The starting design was a 73-residue minibinder that rested its second and third helices against a bacterial RraA family protein. Helix 2 lay across several target strands and a neighboring loop, while helix 3 covered a short, highly charged stretch beside them.

Target sequence: MSAMEFDLLKLEEFDTPTICNALELVEPERRRFGYTVENVCCVNENTAPRVGVVFTATMRSLDYPPLSGDDLKRERLRYYEYMSGGDPDVPKICLMQDLDGREAGRGPFWGEFNTRVHRALGFRAIVTDGSVRDVTMLPDDILILARGLRPSHSLVHIVDFGGQVNVFGMVASHGDIVHADQHGAVTFPRHLAPEVAERAVEFMESEAPVLDACKQGSLTFDELSRLYMERRAIGQPSTEDQSR

Starting binder: RDFRDFRELDDYFRRGADNDGARQYLRYFRYYAENPYYRDYDLARIVRDRLARYSPAAAEFFRGRDVRDVFRR

The predicted pose of the binder on its target:
Amino acid sequence: MSAMEFDLLKLEEFDTPTICNALELVEPERRRFGYTVENVCCVNENTAPRVGVVFTATMRSLDYPPLSGDDLKRERLRYYEYMSGGDPDVPKICLMQDLDGREAGRGPFWGEFNTRVHRALGFRAIVTDGSVRDVTMLPDDILILARGLRPSHSLVHIVDFGGQVNVFGMVASHGDIVHADQHGAVTFPRHLAPEVAERAVEFMESEAPVLDACKQGSLTFDELSRLYMERRAIGQPSTEDQSR
Amino acid sequence: RDFRDFRELDDYFRRGADNDGARQYLRYFRYYAENPYYRDYDLARIVRDRLARYSPAAAEFFRGRDVRDVFRR
């Protein structure tokens, strides 16, 4: 099955830490990069993990936008046109970087209006190092990871879109894949998705004997030691492999 | 392929000459080798090595180059 034909939604069966573990098995270098390294605020509870093709934007809120009047409206429509793109059968995730550095989060772009518009354009998650508002009015079926909550949008405006962003230390560009949940987010190139799915299952199966034993009640060290030593190296018979 | 500098390699990748994995690693290489706030030459070397496995063009570009010198003015 080609990577472009793989149903990305199957990755939502796994939490984001499990996807991180799978990625390490696919390309060990990824234990060192490609995920959020700062604390995130998960704005809406009970949202299942989300995966999708990345659409990107940058914003500011401390300075006046360089455009005004109808020019500003037309620029925002170009942004929405970009966000309306993509294959309707492929899930989408928005990554938005707040360019205000240490002052990031002053003015939320994400309130009821923009969150509902993006959901209607097919977005399943938003990951931003800016802020959010209108939390009691937001739909509950879109995952939102943000710096936090702020009440006023201040001078918020879109700066650019479709390029590279850095959100919470995770660098991604349009067309990458992101997987996200309340822990944060991880990015990877789309062609890895089928192998990531296989490695996620293998990782979970490698831990299952110990975890199942734990669920049966108390566990002696001798039982733990036996089950732990019986684990097979994922993807490699008899080689050393350190999972979890 | 003979690339004089990183800009020429980047232009080659932007024209779609390589796969999406190579393009992502190229962006991460630039991020860790050039960005003054996030620069990390150890990560740049790790990313360079994986990129070279994805792309013969990148492998040739990096042959004999120190990652610290790729963006030197």

On helix 2, binder Gln24, Arg27 and Tyr31 made hydrogen bonds to the strands, and Tyr25 and Tyr28 packed on target Phe33. Helix 3 met that same ring with Val47 and faced target Glu27 and Glu29 with Arg50 and Tyr54. All structures and outcomes here were computed, with each effect judged by comparing predicted interfaces rather than by experiment. Each candidate carried one or two binder substitutions and was compared with the template, the best design up to that point.

The first candidate was Tyr31Ala + Tyr32Gly, in helix 2. Tyr31 had hydrogen-bonded to target Asn166 and packed on Val171, while Tyr32 only grazed target Phe33. The pair was predicted to weaken binding severely, and no reliable pose emerged. Removing two rings and placing a flexible glycine in a helix could both have contributed.

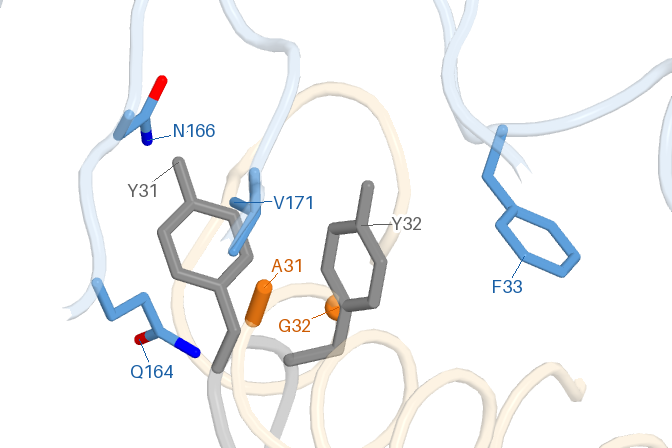
Tyr31Ala + Tyr32Gly near target Phe33, Asn166 and Val171, with old side chains in gray, new ones in orange and target residues in blue. Throughout, dashed lines are the polar contacts of just the one model drawn; the text goes by what most predictions agree on, which may be fewer bonds.

Tyr28Phe removed a hydroxyl from the middle of helix 2, where the tyrosine packed on target Phe33, Gly34 and Val171 and hydrogen-bonded to the Val171 backbone. Predicted binding diminished sharply, and the binder could not be placed with confidence. In this setting, that hydrogen bond may have been needed to position the helix.

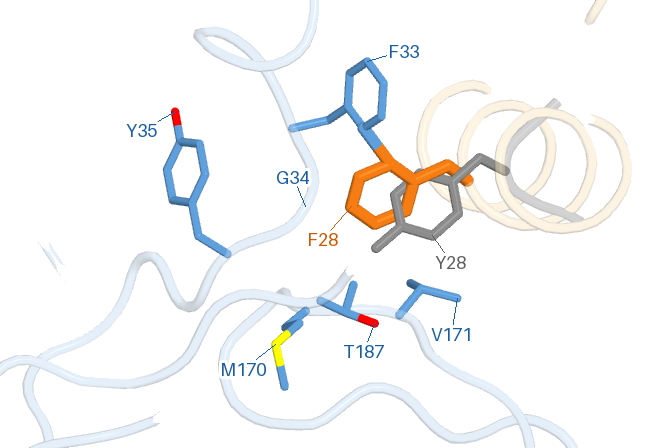
Tyr28Phe among target Phe33, Gly34, Val171 and Thr187.

In Arg27His + Val70Ile, the helix 2 arginine had formed a hydrogen bond to target Ser173 and a salt bridge to Asp176, and the loop valine had no lasting target contact. This candidate was predicted to strengthen binding and became the template. His27 gave up the salt bridge but kept the Ser173 bond and packed on target Gln164, while binder Gln24 gained a hydrogen bond to target Thr187. A compact polar ring may have suited the strand surface, although a contribution from Ile70, still off the interface, could not be excluded.

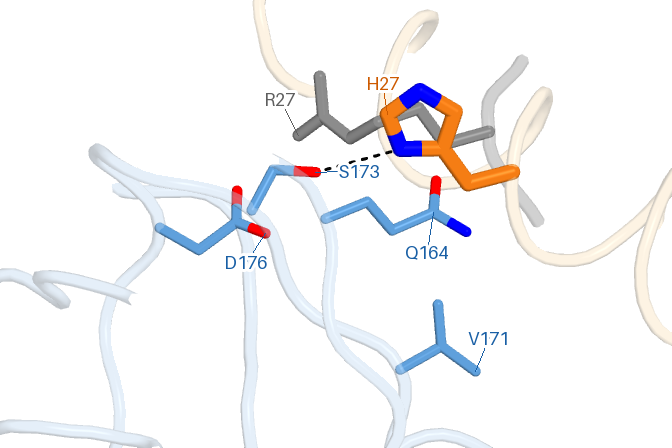
Arg27His beside target Gln164, Ser173 and Asp176.

Val47Glu + Arg53Tyr altered helix 3, where Val47 packed on target Phe33 and Arg53 made no consistent contact. Together they were predicted to weaken binding greatly, leaving no credible pose. Pressing a carboxylate against a nonpolar ring is costly, which made Glu47 the likelier cause, though it was not tested alone.

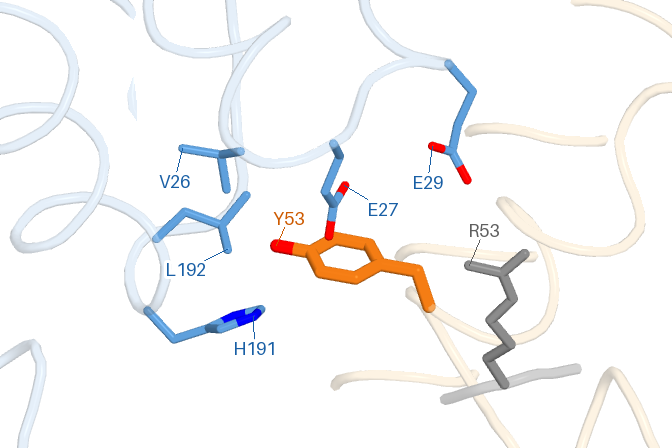
Arg53Tyr, overlaid on the earlier design's pose, near target Glu27, Glu29 and His191.

Next came Asp20Arg + His27Arg. Binder Asp20, in the loop before helix 2, brushed target Pro189 and His191, and His27 engaged target Gln164 and Ser173. Modelled binding was much weaker, with no trustworthy pose. The starting design had docked with Arg27, so its return alone was not an obvious explanation. The charge reversal at position 20 may have added to the loss.

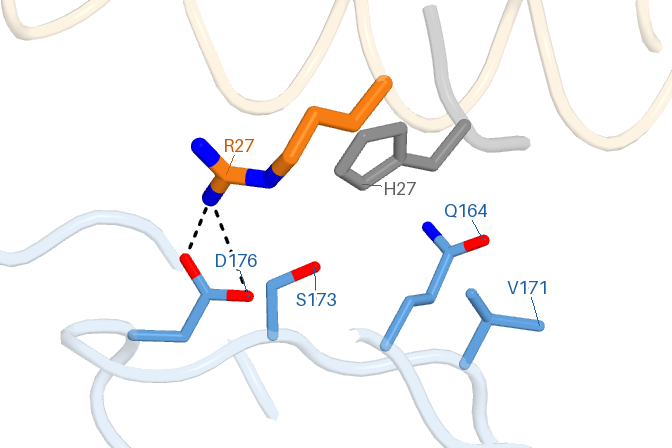
His27Arg with target Gln164, Ser173 and Asp176.

Tyr31Gln + Val47Ile changed both helices, replacing the ring that met target Asn166 and Val171 and the valine against target Phe33. The combination was predicted to boost binding and was carried forward. Gln31 kept the Asn166 hydrogen bond and Val171 packing and also bonded to the backbone of target Gly169, while Ile47 stayed on Phe33. Binder Tyr38 gained hydrogen bonds to target Glu38 and the Gly169 backbone, though His27 lost its bond to target Ser173. An amide, which both donates and accepts hydrogen bonds, plausibly suited this polar edge, and the larger isoleucine may also have helped.

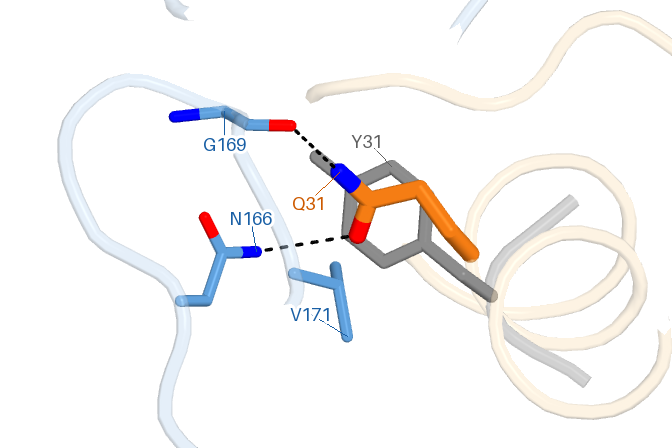
Tyr31Gln next to target Asn166, Gly169 and Val171.

Asp2Arg reversed a charge near the binder's N terminus, at a loop position with no regular target contact. Predicted binding was essentially unchanged, and the template stayed. Arg2 made no lasting contact either, presumably being too remote to matter.

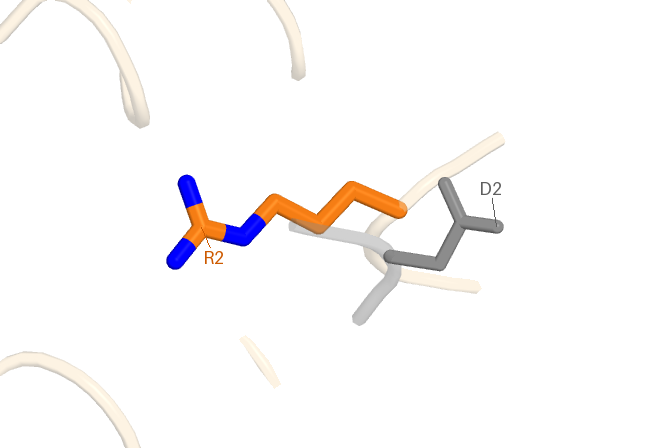
Asp2Arg, with no target residue close enough to draw.

Tyr28Phe + Tyr38His replaced two binder tyrosines. Tyr28 still bonded to the target Val171 backbone, and loop residue Tyr38 packed on target Val37 and Gly169 and bonded to Glu38 and the Gly169 backbone. This pairing was predicted to diminish binding. Phe28 kept its packing and reached target Thr187, but His38 only skimmed target Asn166 and Gly169, and binder Gln31 lost its bond to Asn166. Histidine was probably too short to stand in for Tyr38.

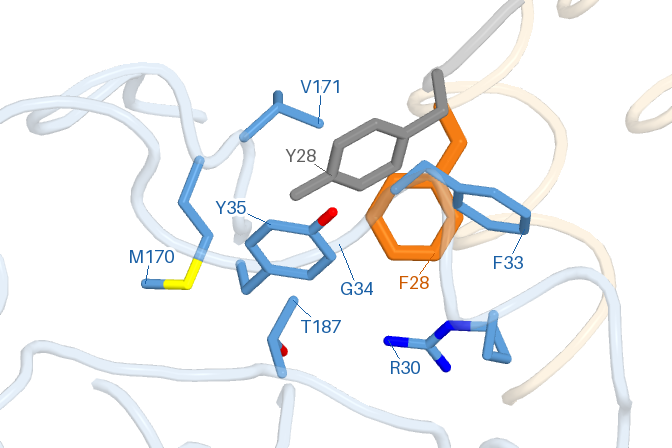
Tyr28Phe with target Phe33, Gly34, Val171 and Thr187.

Arg50Glu swapped the helix 3 residue that formed salt bridges with target Glu27 and Glu29. Binding was predicted to weaken. Glu50 still packed on Glu29, but now set one negative charge beside another, most likely turning attraction into repulsion.

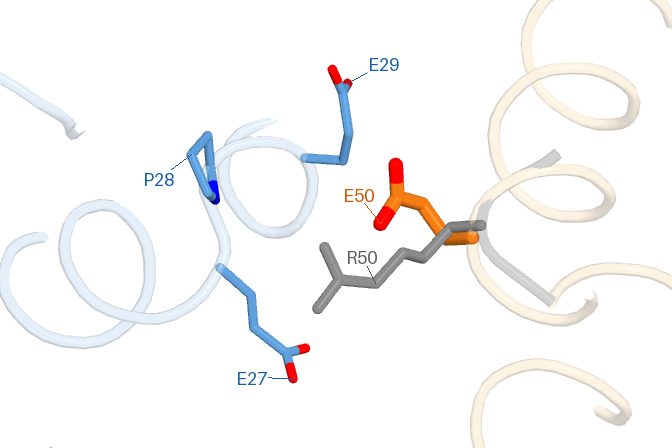
Arg50Glu facing target Glu27 and Glu29.

Tyr28Phe was then tried alone on the current template, again replacing the tyrosine that packed on target Phe33, Gly34 and Val171 and bonded to the Val171 backbone. This time it was predicted to strengthen binding, and it became the new template. Phe28 packed on target Phe33, Gly34 and Thr187, and binder Tyr25 took over from Gln24 in bonding to target Arg30.

The same substitution had been very damaging in the starting design. Perhaps the intervening changes, including new bonds from binder Gln31 and Tyr38, had made the hydroxyl dispensable and let the ring settle differently. The result also singled out Tyr38His as the liability in the earlier pair.

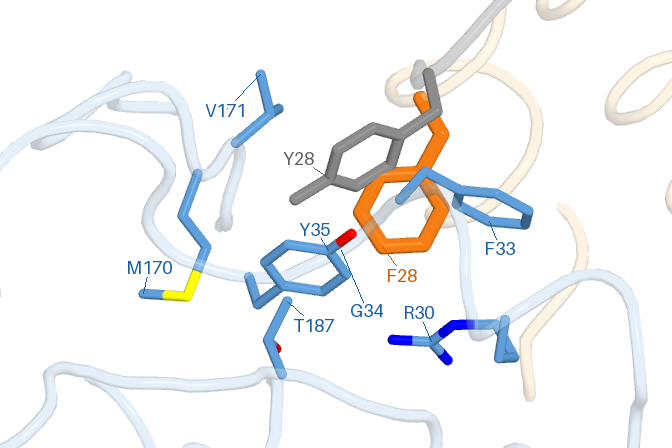
Tyr28Phe amid target Arg30, Phe33, Gly34 and Thr187.

Gly21Gln + Arg50Lys involved a loop glycine that lightly touched target Pro189 and the arginine paired with target Glu29. A large drop in binding was predicted. Lys50 formed salt bridges with target Glu27 and Glu29, and Gln21 made only glancing contacts around target Pro189 and His191, but binder Tyr25 lost its hydrogen bonds to target Glu27 and Arg30. With the positive charge preserved, the added bulk at position 21 may have nudged helix 2, though neither substitution was isolated.

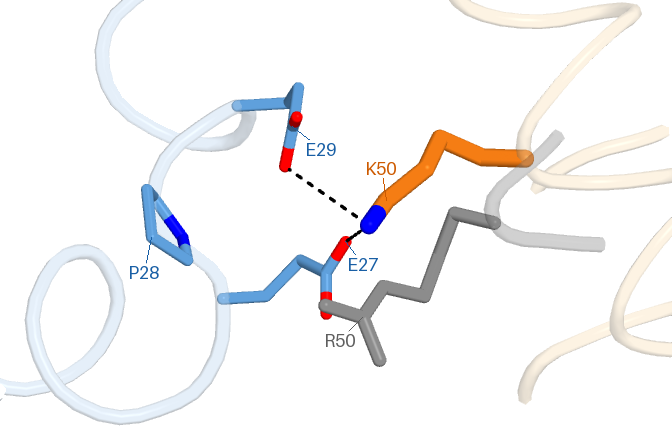
Arg50Lys alongside target Glu27 and Glu29.

Gln31Tyr restored the original residue where glutamine bonded to target Asn166 and the Gly169 backbone and packed on Val171. On its own, it was predicted to weaken binding substantially. Tyr31 kept the Asn166 and Val171 contacts but not the Gly169 bond, and binder Tyr25 lost its hold on target Arg30 and Pro189. Glutamine thus mattered in this template, probably because its slimmer amide reached the backbone while leaving the helix well seated.

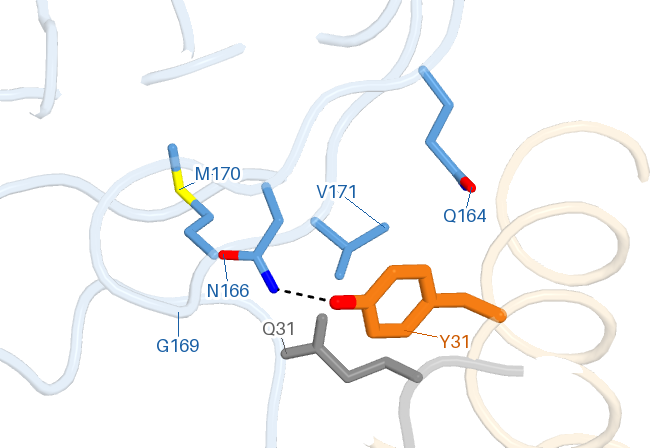
Gln31Tyr by target Asn166, Gly169 and Val171.

In Phe28Trp + Asn35Gln, the phenylalanine had packed on target Phe33, Gly34 and Thr187, and the loop asparagine had just grazed target Asn166. The candidate was predicted to diminish binding. Gln35 remained marginal, while Trp28 kept the packing and extended to target Arg30, which binder Tyr25 no longer engaged. The larger ring may have crowded out its neighbor.

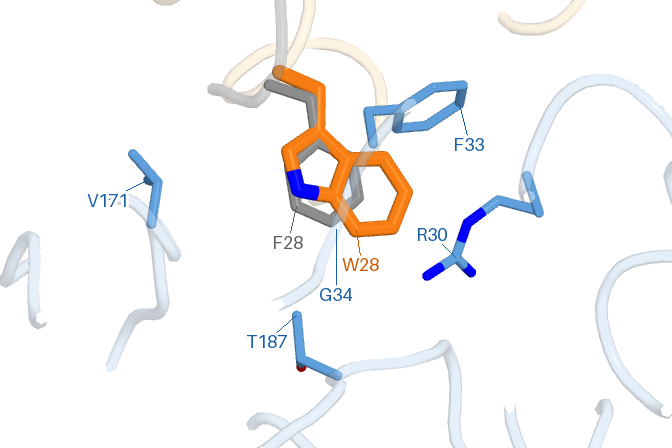
Phe28Trp against target Arg30, Phe33, Gly34 and Thr187.

Asp20Arg + Tyr37Asn changed two binder loop residues. Asp20 packed on target His191 and bonded to it through its own backbone, while Tyr37 made faint contact with target Glu38. Predicted binding weakened. Arg20 retained the backbone bond without the packing, and Asn37 made no steady contact. These small differences did not clearly account for the result.

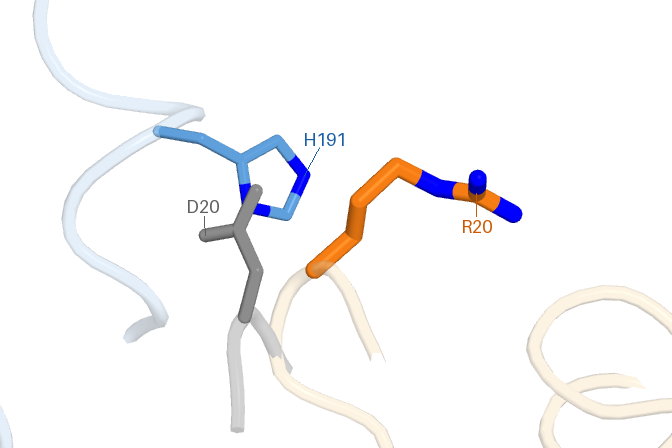
Asp20Arg near target His191.

Phe28His + Tyr54His replaced the ring against target Phe33 and the helix 3 tyrosine that hydrogen-bonded to target Glu27 and His191. Binding was predicted to diminish markedly. His28 kept packing on Phe33 and regained the bond to the target Val171 backbone, but His54 fell out of contact, and binder Tyr25 lost target Arg30 and Pro189. Shorter reach at position 54 and greater polarity at 28 could each have been responsible.

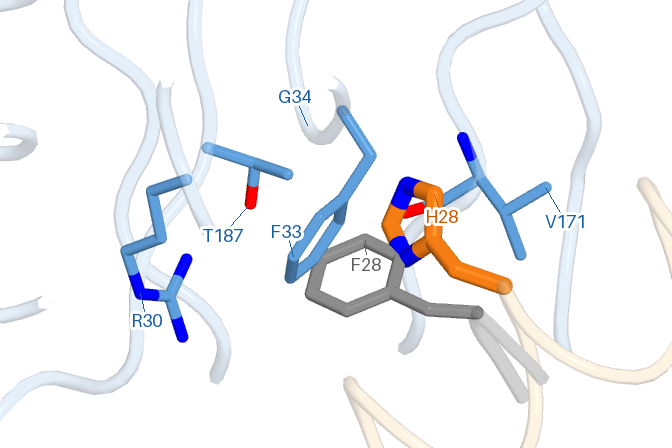
Phe28His among target Phe33, Gly34, Val171 and Thr187.

Gln24Asp shortened and charged a helix 2 residue that packed on target Asp176, Phe188 and Pro189 and bonded to Thr187. It was predicted to weaken binding drastically, and no dependable pose was found. Aspartate probably could not reach the same partners, and would have brought a negative charge close to Asp176.

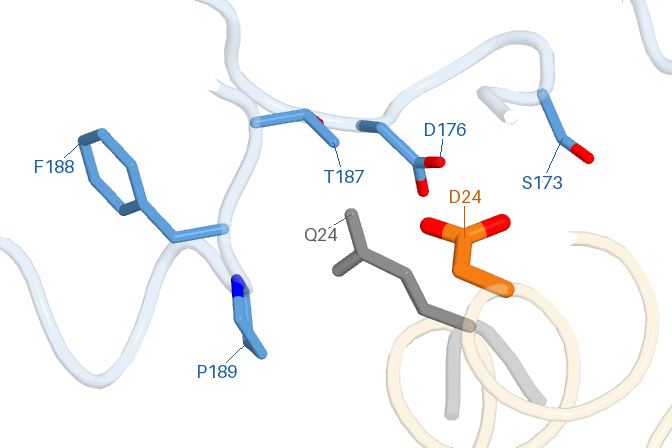
Gln24Asp, overlaid on the earlier design's pose, near target Asp176, Thr187, Phe188 and Pro189.

Phe28Met + Tyr32Arg exchanged two helix 2 rings that both packed on target Phe33. Predicted binding fell steeply, and the binder's placement became uncertain. Flexible chains, one of them charged, were likely poor replacements for this aromatic cluster, though their separate effects were unknown.

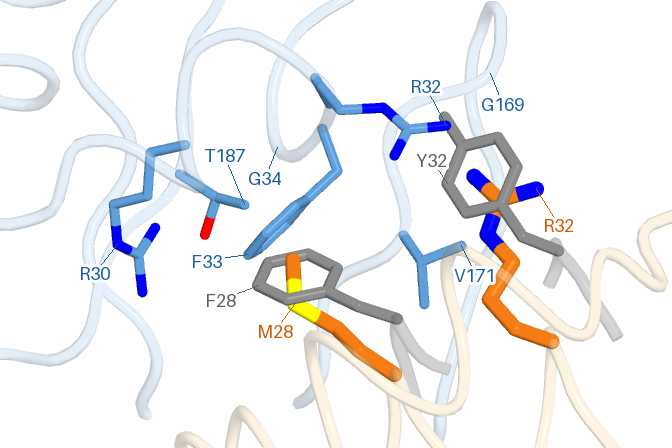
Phe28Met + Tyr32Arg around target Arg32, Phe33 and Gly34.

Gln31Tyr + Arg50Tyr replaced the glutamine bonded to target Asn166 and Gly169 and the arginine paired with target Glu29. The pair was predicted to weaken binding. The binder adopted a different pose, with Tyr31 on target Arg32 and Phe33 and Tyr50 only brushing target Asn166. Losing polar anchors on both helices may have allowed the shift.

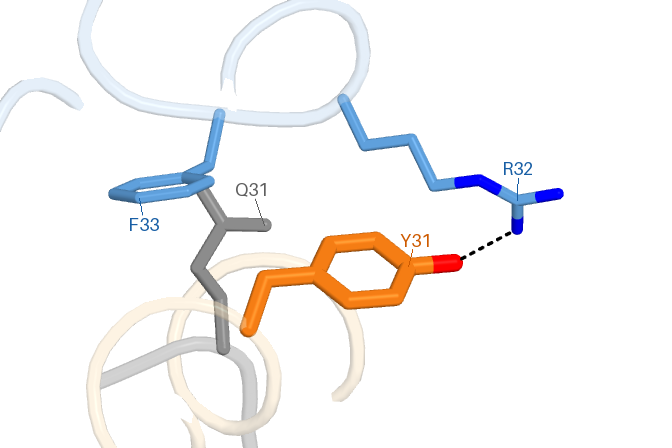
Gln31Tyr beside target Arg32 and Phe33, with the old binder overlaid on the new pose.

The best design overall carried Arg27His + Tyr28Phe + Tyr31Gln + Val47Ile + Val70Ile. It was predicted to bind far more strongly than the starting design, with a confidently modelled interface.

Final binder: RDFRDFRELDDYFRRGADNDGARQYLHFFRQYAENPYYRDYDLARIIRDRLARYSPAAAEFFRGRDVRDIFRR

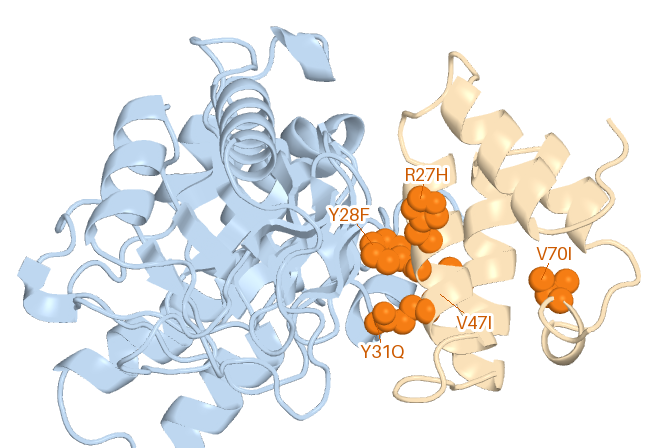
The final complex, with the target in pale blue, the binder in pale orange and side chains that differ from the start as orange spheres.

The predictions favored a nonpolar cluster around target Phe33, made of binder Tyr25, Phe28, Tyr32, Leu43 and Ile47. Phenylalanine was preferred at position 28, but only after the surrounding interface had changed. Along the strands, they favored neutral polar side chains: Gln24 for target Thr187, His27 for target Gln164 and Ser173, and Gln31 for target Asn166 and Gly169. At the edges, they favored a positive charge at binder position 50 facing target Glu29, and the reach of tyrosine at positions 38 and 54.

The clearest things to avoid were acidic residues at binder positions 24 and 50, histidine at 38 and a return to tyrosine at 31. Paired substitutions also argued, less firmly, against charge near target Phe33, tryptophan at binder position 28, histidine at 54 and larger side chains at 20 and 21.